Designing a minibinder against YciA

The target is the bacterial acyl-CoA thioester hydrolase YciA.

Target sequence: MTDANTIHPRGTMILRTLAMPADTNPNGDIFGGWIMAQMDIAGGIMAKEIATGRIVTVAVNGMKFIRPVRVGDVVCCYGEVVKVGKTSITLHLQVWIKPLWQSSDTALRWQVTEADFTYVAIDDNGNKCLLEIAADIHLPPAGAS

Starting binder: DRSRFVSEPFDEQLEAFRRAAGSGDPEYVEAVYRRLLRNAELFLEVYVPNVKDPEEREFLADQVRRFMRQLRELYANR

Predicted complex (target, then binder):
């Protein structure tokens, strides 16, 4: 299945949204803050499936805005687990776009953003605590931590 | 017909919301809800009216309205 497509998003699809005009510049380019918000939503979904309890985003590392996003683009966020520590989860997130009127499996897609998002477990007082893994989750090998 | 592919992102957003709702974190669920709903509202109000093809415009508007209705229902019943 990959012999027709030599470039693929890294990770699994978490969230597809339609780029909206709300925080665009005069040329219709989507501000990076909106893209970061989509990544945080998508990463939060994946991280909260791995961890039971409260988690919060504490760091975004290696953020790269590779290509602009325009209003009307379908913004596709993919994620994979990079590291699971005693109190934290780190995900690698990639954002790709495709045209609105194309299949989600289209070869007409482009990577626009990537970053690592780190989430930390917190208790009811907002203090860092040990991460509790959901019972039915398979994690990467120990080297991922 | 390419218009059928428009429903895919909306169906995927509903599924993403169901995944978020399963987290048991009501602040997070509300944050996801508000962002998805607001994005859809703006898309319907600003982007869709400027779609030139009347058939595509009407179909897209219907898909967005259907999505918003389904999202509100999921949130209300969580």
């Amino acid at each position: 299945m990959t012999d027709a497509n030599t470039i693929h998003p890294r990770g699994t699809m978490i969230l597809r949204t339609l780029a909206m005009p709300a925080d665009t510049n005069p040329n219709g380019d989507i501000f990076g803050g909106w893209i970061m918000a989509q990544m945080d939503i998508a990463g939060g979904i994946m991280a909260k499936e791995i961890a039971t309890g409260r988690i919060v985003t504490v760091a975004v590392n290696g953020m790269k805005f590779i290509r602009p996003v325009r209003v009307g683009d379908v913004v596709c966020c993919y994620g994979e687990v990079v590291k699971v520590g005693k109190t934290s989860i780190t995900l690698h997130l990639q954002v790709w776009i495709k045209p609105l009127w194309q299949s989600s499996d289209t070869a007409l897609r482009w990577q626009v953003t990537e970053a690592d998002f780190t989430y930390v477990a917190i208790d009811d007082n907002g203090n860092k605590c040990l991460l509790e893994i959901a019972a039915d989750i398979h994690l990467p090998p120990a080297g991922a931590s | 017909d390419r218009s059928r592919f428009v429903s895919e992102p909306f169906d995927e957003q509903l599924e993403a919301f169901r995944r978020a709702a399963g987290s048991g974190d009501p602040e997070y669920v509300e944050a996801v809800y508000r962002r998805l709903l607001r994005n859809a509202e703006l898309f319907l109000e600003v982007y869709v009216p400027n779609v030139k093809d009347p058939e595509e415009r009407e179909f897209l508007a219907d898909q967005v309205r259907r999505f918003m209705r389904q999202l509100r229902e999921l949130y209300a019943n969580r």

All structures and binding outcomes here are computed predictions, and none has been tested by experiment.

Round 1 applies p.Arg19Glu, p.Asn39Phe, p.Phe43Tyr and p.Tyr47Arg to the starting binder, the initial reference. Predicted binding is far weaker, and the variant cannot be placed reliably. In the reference, helix 1's Arg19 forms a salt bridge with target Glu49, which a glutamate would probably repel. On helix 2, Asn39 hydrogen-bonds to the target's Leu18 backbone, Phe43 rests on Leu18, and Tyr47 meets target Val71 and Gly72. Any of the swaps could contribute.

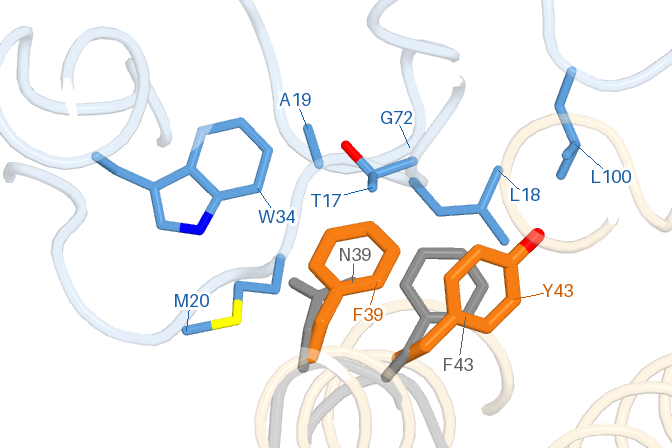
Swaps p.Asn39Phe and p.Phe43Tyr, overlaid on the earlier pose near target Leu18 and Met20, with old side chains gray, new ones orange and target residues blue. Only one of the repeated predictions is pictured each time, with dashes for its possible hydrogen bonds; the text goes by what most predictions agree on, which may be fewer bonds.

Round 2 makes p.Glu8His and p.Gln13Ser in helix 1, and predicted binding weakens sharply. No dependable pose emerges. The reference's Glu8 hydrogen-bonds to target Ser104, while its Gln13 bonds to the backbone of target Arg16 and leans on Thr17. Serine may be too short to reach that strand.

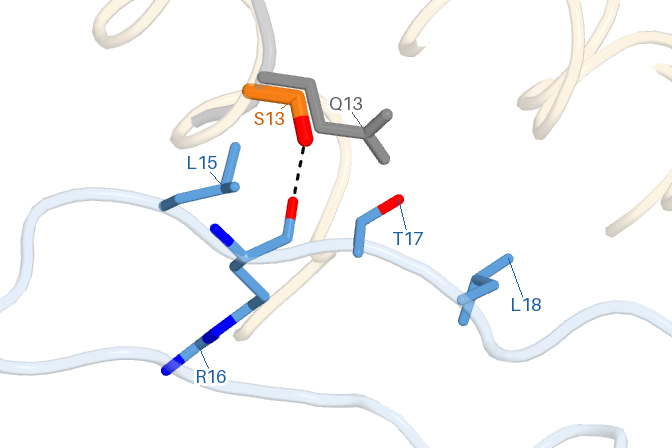
Swap p.Gln13Ser beside target Arg16 and Thr17.

In round 3, p.Glu12Asp and p.Phe43Leu leave predicted binding about the same. The shorter Asp12 keeps the salt bridge to target Arg16 and the contact with Met13. Binder Leu43 still covers target Leu18 and adds Met20. Each swap preserves charge or hydrophobicity, which may explain the tolerance, but the reference is unchanged.

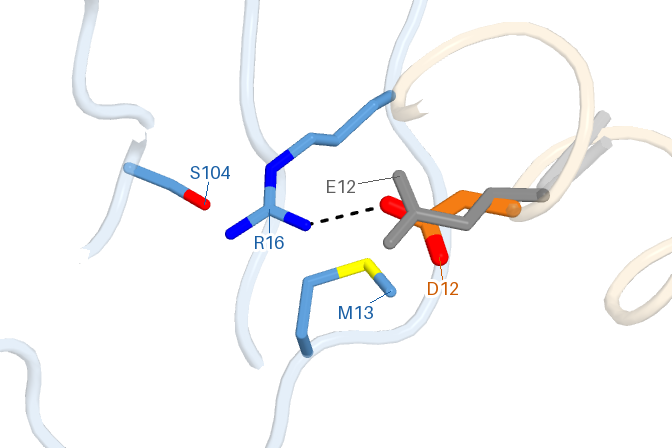
Swap p.Glu12Asp with target Met13, Arg16 and Ser104.

Round 4 pairs p.Arg35Lys in helix 2 with p.Leu60Ala in helix 3, giving weaker predicted binding. Lys35 sits against target Ile41 as arginine did, but Ala60 loses leucine's hold on target Leu100. Binder Tyr47 trades target Val71 for Leu100 and Trp101, and binder Asn39 leaves target Met20. The smaller hydrophobic side chain at 60 is a plausible cause, though not an isolated one.

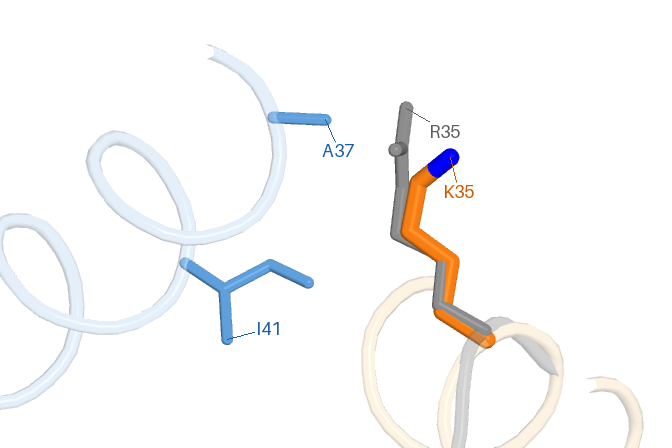
Swap p.Arg35Lys near target Ala37 and Ile41.

With p.Asn39Arg and p.Leu42Tyr in round 5, predicted binding is much weaker and the binder's placement is uncertain. In the reference, these helix 2 residues meet the target's Leu18 backbone and the loop carrying Met20 and Ala22. Both replacements are larger and may crowd this stretch.

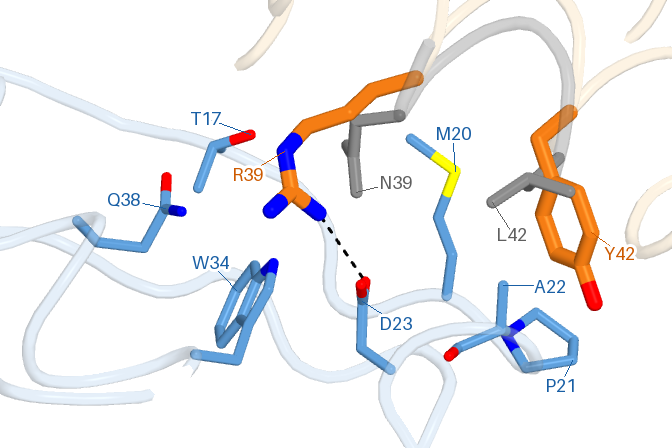
Swaps p.Asn39Arg and p.Leu42Tyr beside target Met20, Pro21 and Ala22.

Round 6 tries p.Asp25Lys and p.Tyr28Glu. Predicted binding falls steeply, leaving no trustworthy pose. The reference's Asp25, in the loop before helix 2, pairs with target Lys48, so lysine would bring like charges together. Its Tyr28 lies across target Gly44, Ile45 and Lys48 and hydrogen-bonds to that helix's backbone. Glutamate probably makes a poor cover for this largely nonpolar surface.

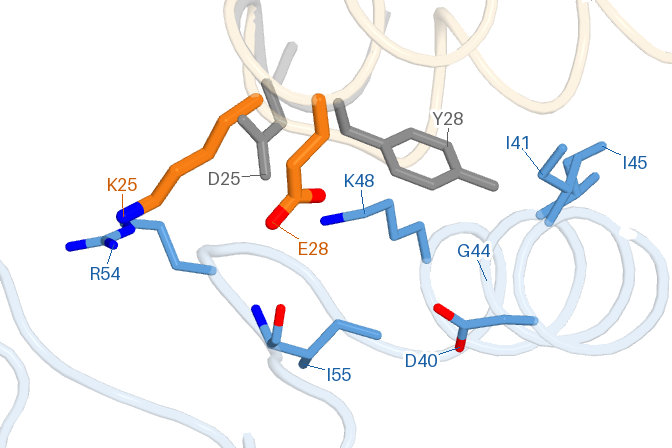
Swaps p.Tyr28Glu and p.Asp25Lys, overlaid on the earlier pose near target Ile45 and Lys48.

Round 7 brings p.Ala31Arg and p.Val46Tyr to helix 2, and predicted binding is stronger. Ala31 had no lasting contact, whereas the long, positive Arg31 forms a salt bridge with target Asp40. Tyr46 rests on target Met20, where valine met Pro21. Binder Leu60 also gains target Trp101, while binder Gln13 loses its backbone bond. The new charge pair may help, but the swaps share the credit, and both enter the reference.

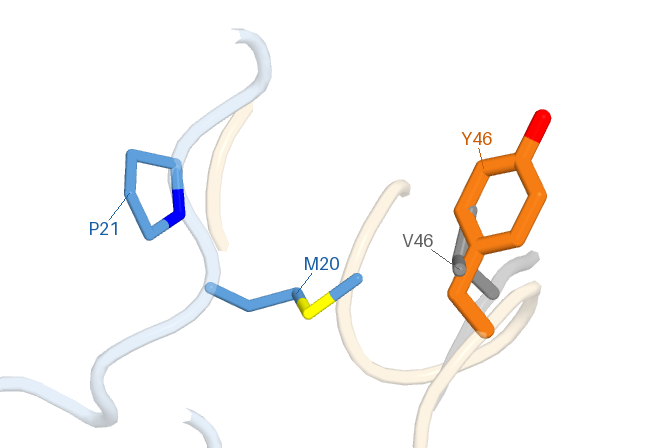
Swap p.Val46Tyr beside target Met20 and Pro21.

Round 8, with p.Gln13Met and p.Leu36Val, yields far weaker predicted binding and no credible complex. In the reference, Gln13 lies along target Arg16 and Thr17, and helix 2's Leu36 only grazes target Leu15 and Thr17. Losing glutamine's polar amide may matter, as may placing a shorter, branched valine in the helix.

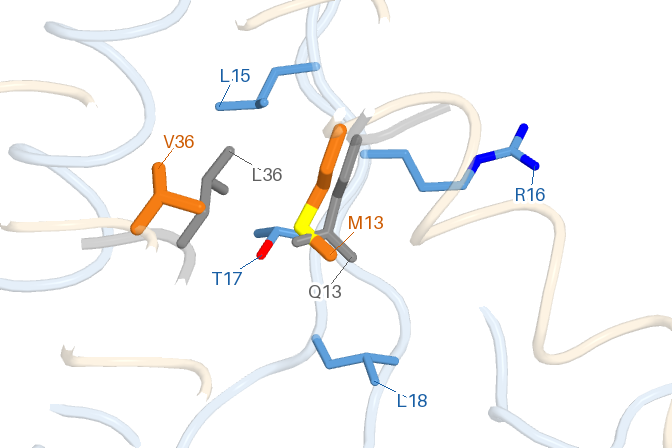
Swaps p.Gln13Met and p.Leu36Val beside the target strand from Leu15 to Leu18.

Round 9 combines p.Pro9Ala, p.Phe10Leu, p.Tyr28His and p.Glu56Val. Predicted binding is much weaker, and the binder finds no convincing position. The reference's Pro9 and Phe10 cover target Leu18, Tyr28 covers target Ile45, and helix 3's Glu56 touches target Trp101. Smaller side chains over these hydrophobic patches could be costly, but the effects cannot be separated.

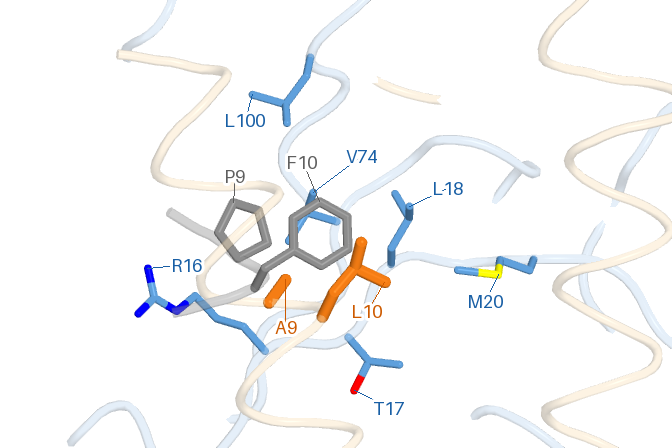
Swaps p.Pro9Ala and p.Phe10Leu near target Leu18 and Val74.

Round 10 combines p.Arg2Pro, p.Pro9Val, p.Tyr28Phe and p.Tyr46Arg. Predicted binding is stronger, and all four are carried forward. Pro2 retains the contact with target Trp101, and Val9 adds target Arg16 to Leu18 and Val74. Phe28 keeps its ring on target Gly44, Ile45 and Lys48 without tyrosine's hydrogen bonds, suggesting that the hydroxyl is dispensable. Arg46 exchanges contact with target Met20 for a bond to the Ala22 backbone. Binder Phe5 also moves from target Trp101, Gln102 and Ser103 to Val74, Lys98 and Leu100.

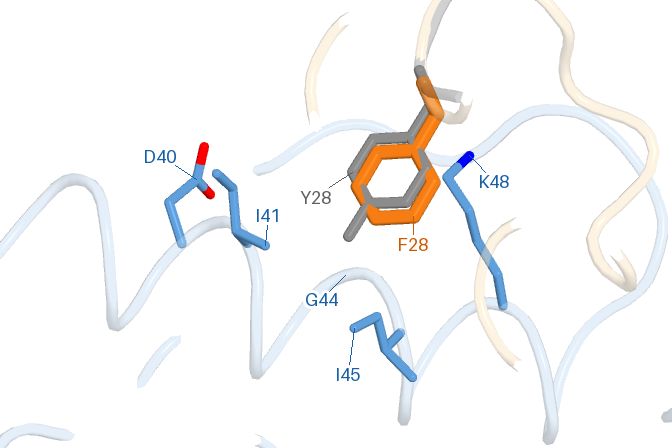
Swap p.Tyr28Phe beside target Gly44, Ile45 and Lys48.

After p.Phe10Ile, p.Glu12Arg, p.Arg19Lys and p.Tyr47Glu in round 11, predicted binding is far weaker. Ile10 loses target Leu18. Arg12 still touches target Arg16, but a like charge replaces the salt bridge. Lys19 keeps its pairing with target Glu49. Glu47 gives up target Gly72, Leu100 and a hydrogen bond to Trp101 for Met20 and Val71. Binder Ala20 and Arg35 lose interactions too, so the cost is probably spread across several sites.

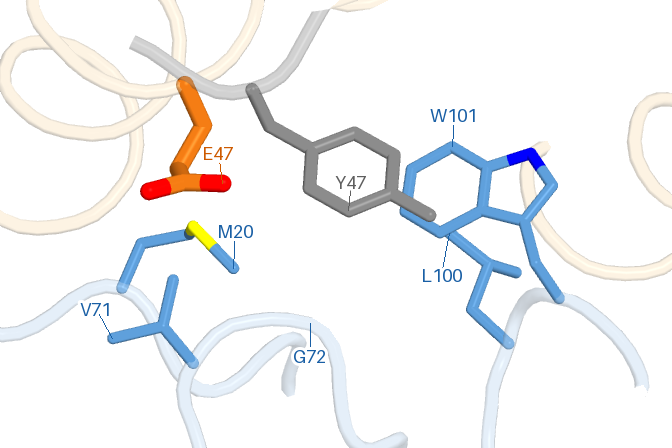
Swap p.Tyr47Glu among target Met20, Val71, Gly72, Leu100 and Trp101.

Round 12 introduces p.Gln13Tyr, p.Asp25Tyr, p.Arg35Leu and p.Glu56Tyr. Predicted binding drops heavily, and the pose is unresolved. The reference's Arg35 now hydrogen-bonds to target Gln38 and the Trp34 backbone, which leucine's side chain cannot do. Tyr25 cannot form aspartate's salt bridge with target Lys48, and rings at 13 and 56 may crowd target Thr17 and Trp101.

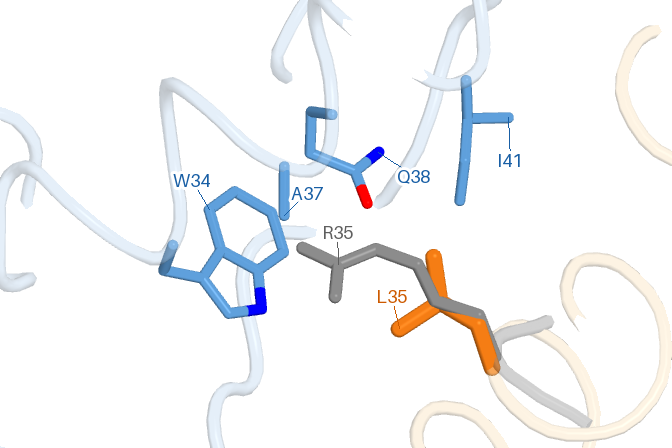
Swap p.Arg35Leu, overlaid on the earlier pose near target Trp34, Gln38 and Ile41.

For round 13 the swaps are p.Val32Gln and p.Arg35Gln, and predicted binding is far weaker. Both helix 2 positions previously touched target Ile41, and neither glutamine holds a lasting contact. Arg35's hydrogen bonds vanish, the binder shifts, and helix 1 loses contacts with target Met13, Arg16 and Ile45. Together, valine and arginine seem to help anchor the pose.

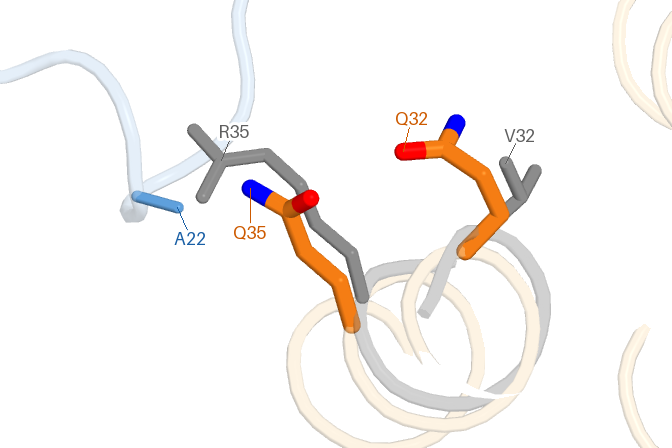
Swaps p.Arg35Gln and p.Val32Gln with target Ala22, the old binder overlaid on the new pose.

Round 14 makes p.Phe5Glu and p.Glu12Asp in helix 1, strengthening predicted binding. Glu5 gives up target Val74 but keeps Leu100 and turns a simple contact with Lys98 into a salt bridge. Asp12 preserves its pairing with target Arg16, and binder Gln13 regains its backbone bond. Asp12 also appeared in the neutral round 3, so Glu5 is the likelier contributor, though it is not tested alone. Both join the reference.

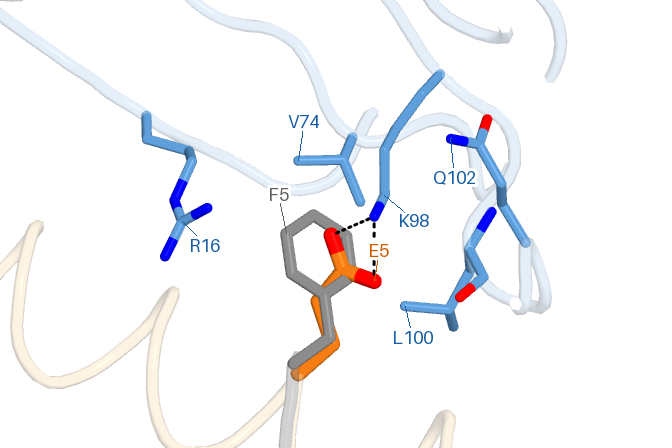
Swap p.Phe5Glu near target Val74, Lys98 and Leu100.

Predicted binding is weaker with round 15's p.Gln13Asp and p.Arg46Tyr. The shorter Asp13 hydrogen-bonds to target Thr17 instead of the Arg16 backbone. Tyr46 returns to target Met20, giving up the bond to Ala22's backbone, and binder Tyr47 slips off target Met20 and Leu100. The lost backbone bonds may outweigh the new contacts.

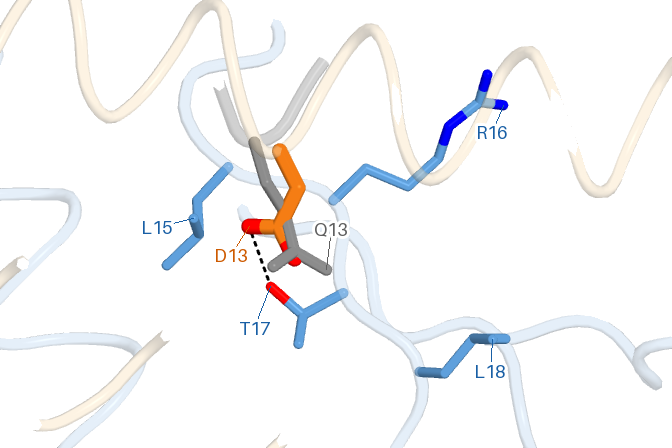
Swap p.Gln13Asp beside target Arg16 and Thr17.

Round 16 tests p.Val48Ala in helix 2 and p.Gln63Leu in helix 3, with essentially unchanged predicted binding. Neither position engages the target steadily before or after, which probably explains the indifference. The reference stays.

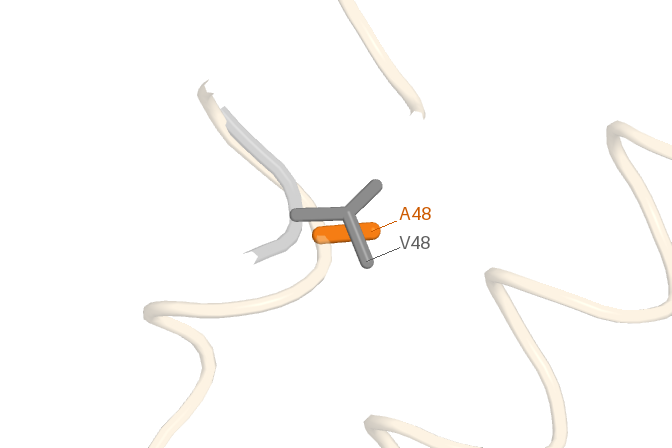
Swap p.Val48Ala, with no target residue close enough to draw.

Round 17's p.Phe28Arg and p.Phe43Ile weaken predicted binding. Arg28 keeps target Gly44 and Lys48 and bonds to the Ile55 backbone, but abandons Ile41 and Ile45. Ile43 retains target Leu18 and Met20, although binder Val9 and Phe10 lose Leu18. The added hydrogen bond apparently does not repay the lost hydrophobic cover.

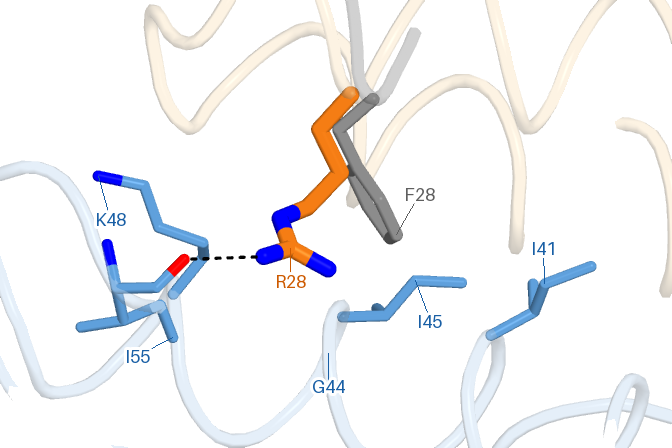
Swap p.Phe28Arg near target Ile41, Ile45, Lys48 and Ile55.

In round 18, p.Glu8Lys and p.Val9Ile make little difference to predicted binding. Binder position 8 only brushes target Arg16 with either charge. Ile9 adds target Val74 to valine's contacts with Arg16, Thr17 and Leu18, while binder Phe10 loses target Leu18 and binder Asn39 loses a bond to the target's Met20 backbone. These changes may cancel, and neither swap is kept.

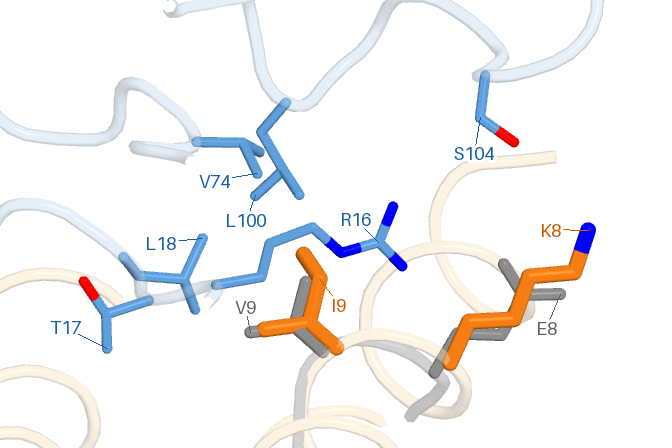
Swaps p.Val9Ile and p.Glu8Lys near target Arg16, Leu18 and Val74.

The best design overall comes from round 14, with a confidently modelled interface and far stronger predicted binding than the start. It carries p.Arg2Pro, p.Phe5Glu, p.Pro9Val, p.Glu12Asp, p.Tyr28Phe, p.Ala31Arg and p.Val46Arg.

Final binder: DPSREVSEVFDDQLEAFRRAAGSGDPEFVERVYRRLLRNAELFLERYVPNVKDPEEREFLADQVRRFMRQLRELYANR

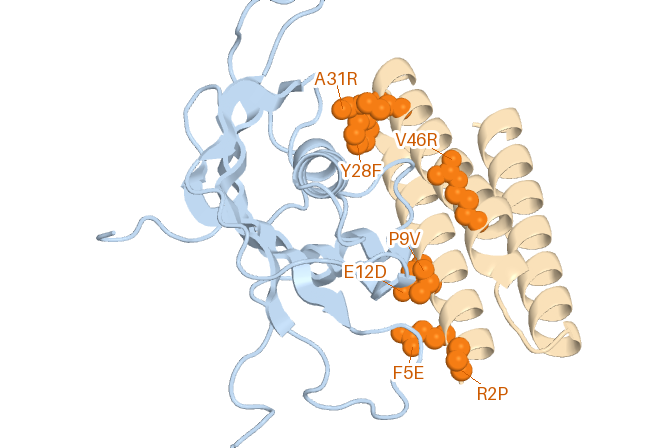
The whole final complex, with the target pale blue, the binder pale orange and side chains that differ from the start as orange spheres.

The predictions favor a binder that covers two hydrophobic patches on YciA. Target Leu18 and Met20 suit nonpolar side chains at binder positions 9, 10, 42 and 43, with tyrosine at 47 also reaching target Leu100. Target Ile41 and Ile45 suit an aromatic ring at binder 28 and valine at 32. Around these, the favored charges are acids at binder 5, 12 and 25, facing target Lys98, Arg16 and Lys48, and arginines at binder 19 and 31, facing target Glu49 and Asp40. Binder Gln13, Arg35, Asn39 and Arg46 supply hydrogen bonds to the target's backbone.

Because swaps come in groups, individual preferences remain inferences. The predictions argue against reversing the paired charges, putting polar or charged side chains at binder 28 or 32, adding bulk at 39, and replacing Gln13 or Arg35. Binder positions 8, 48 and 63 appear more forgiving in the improved design.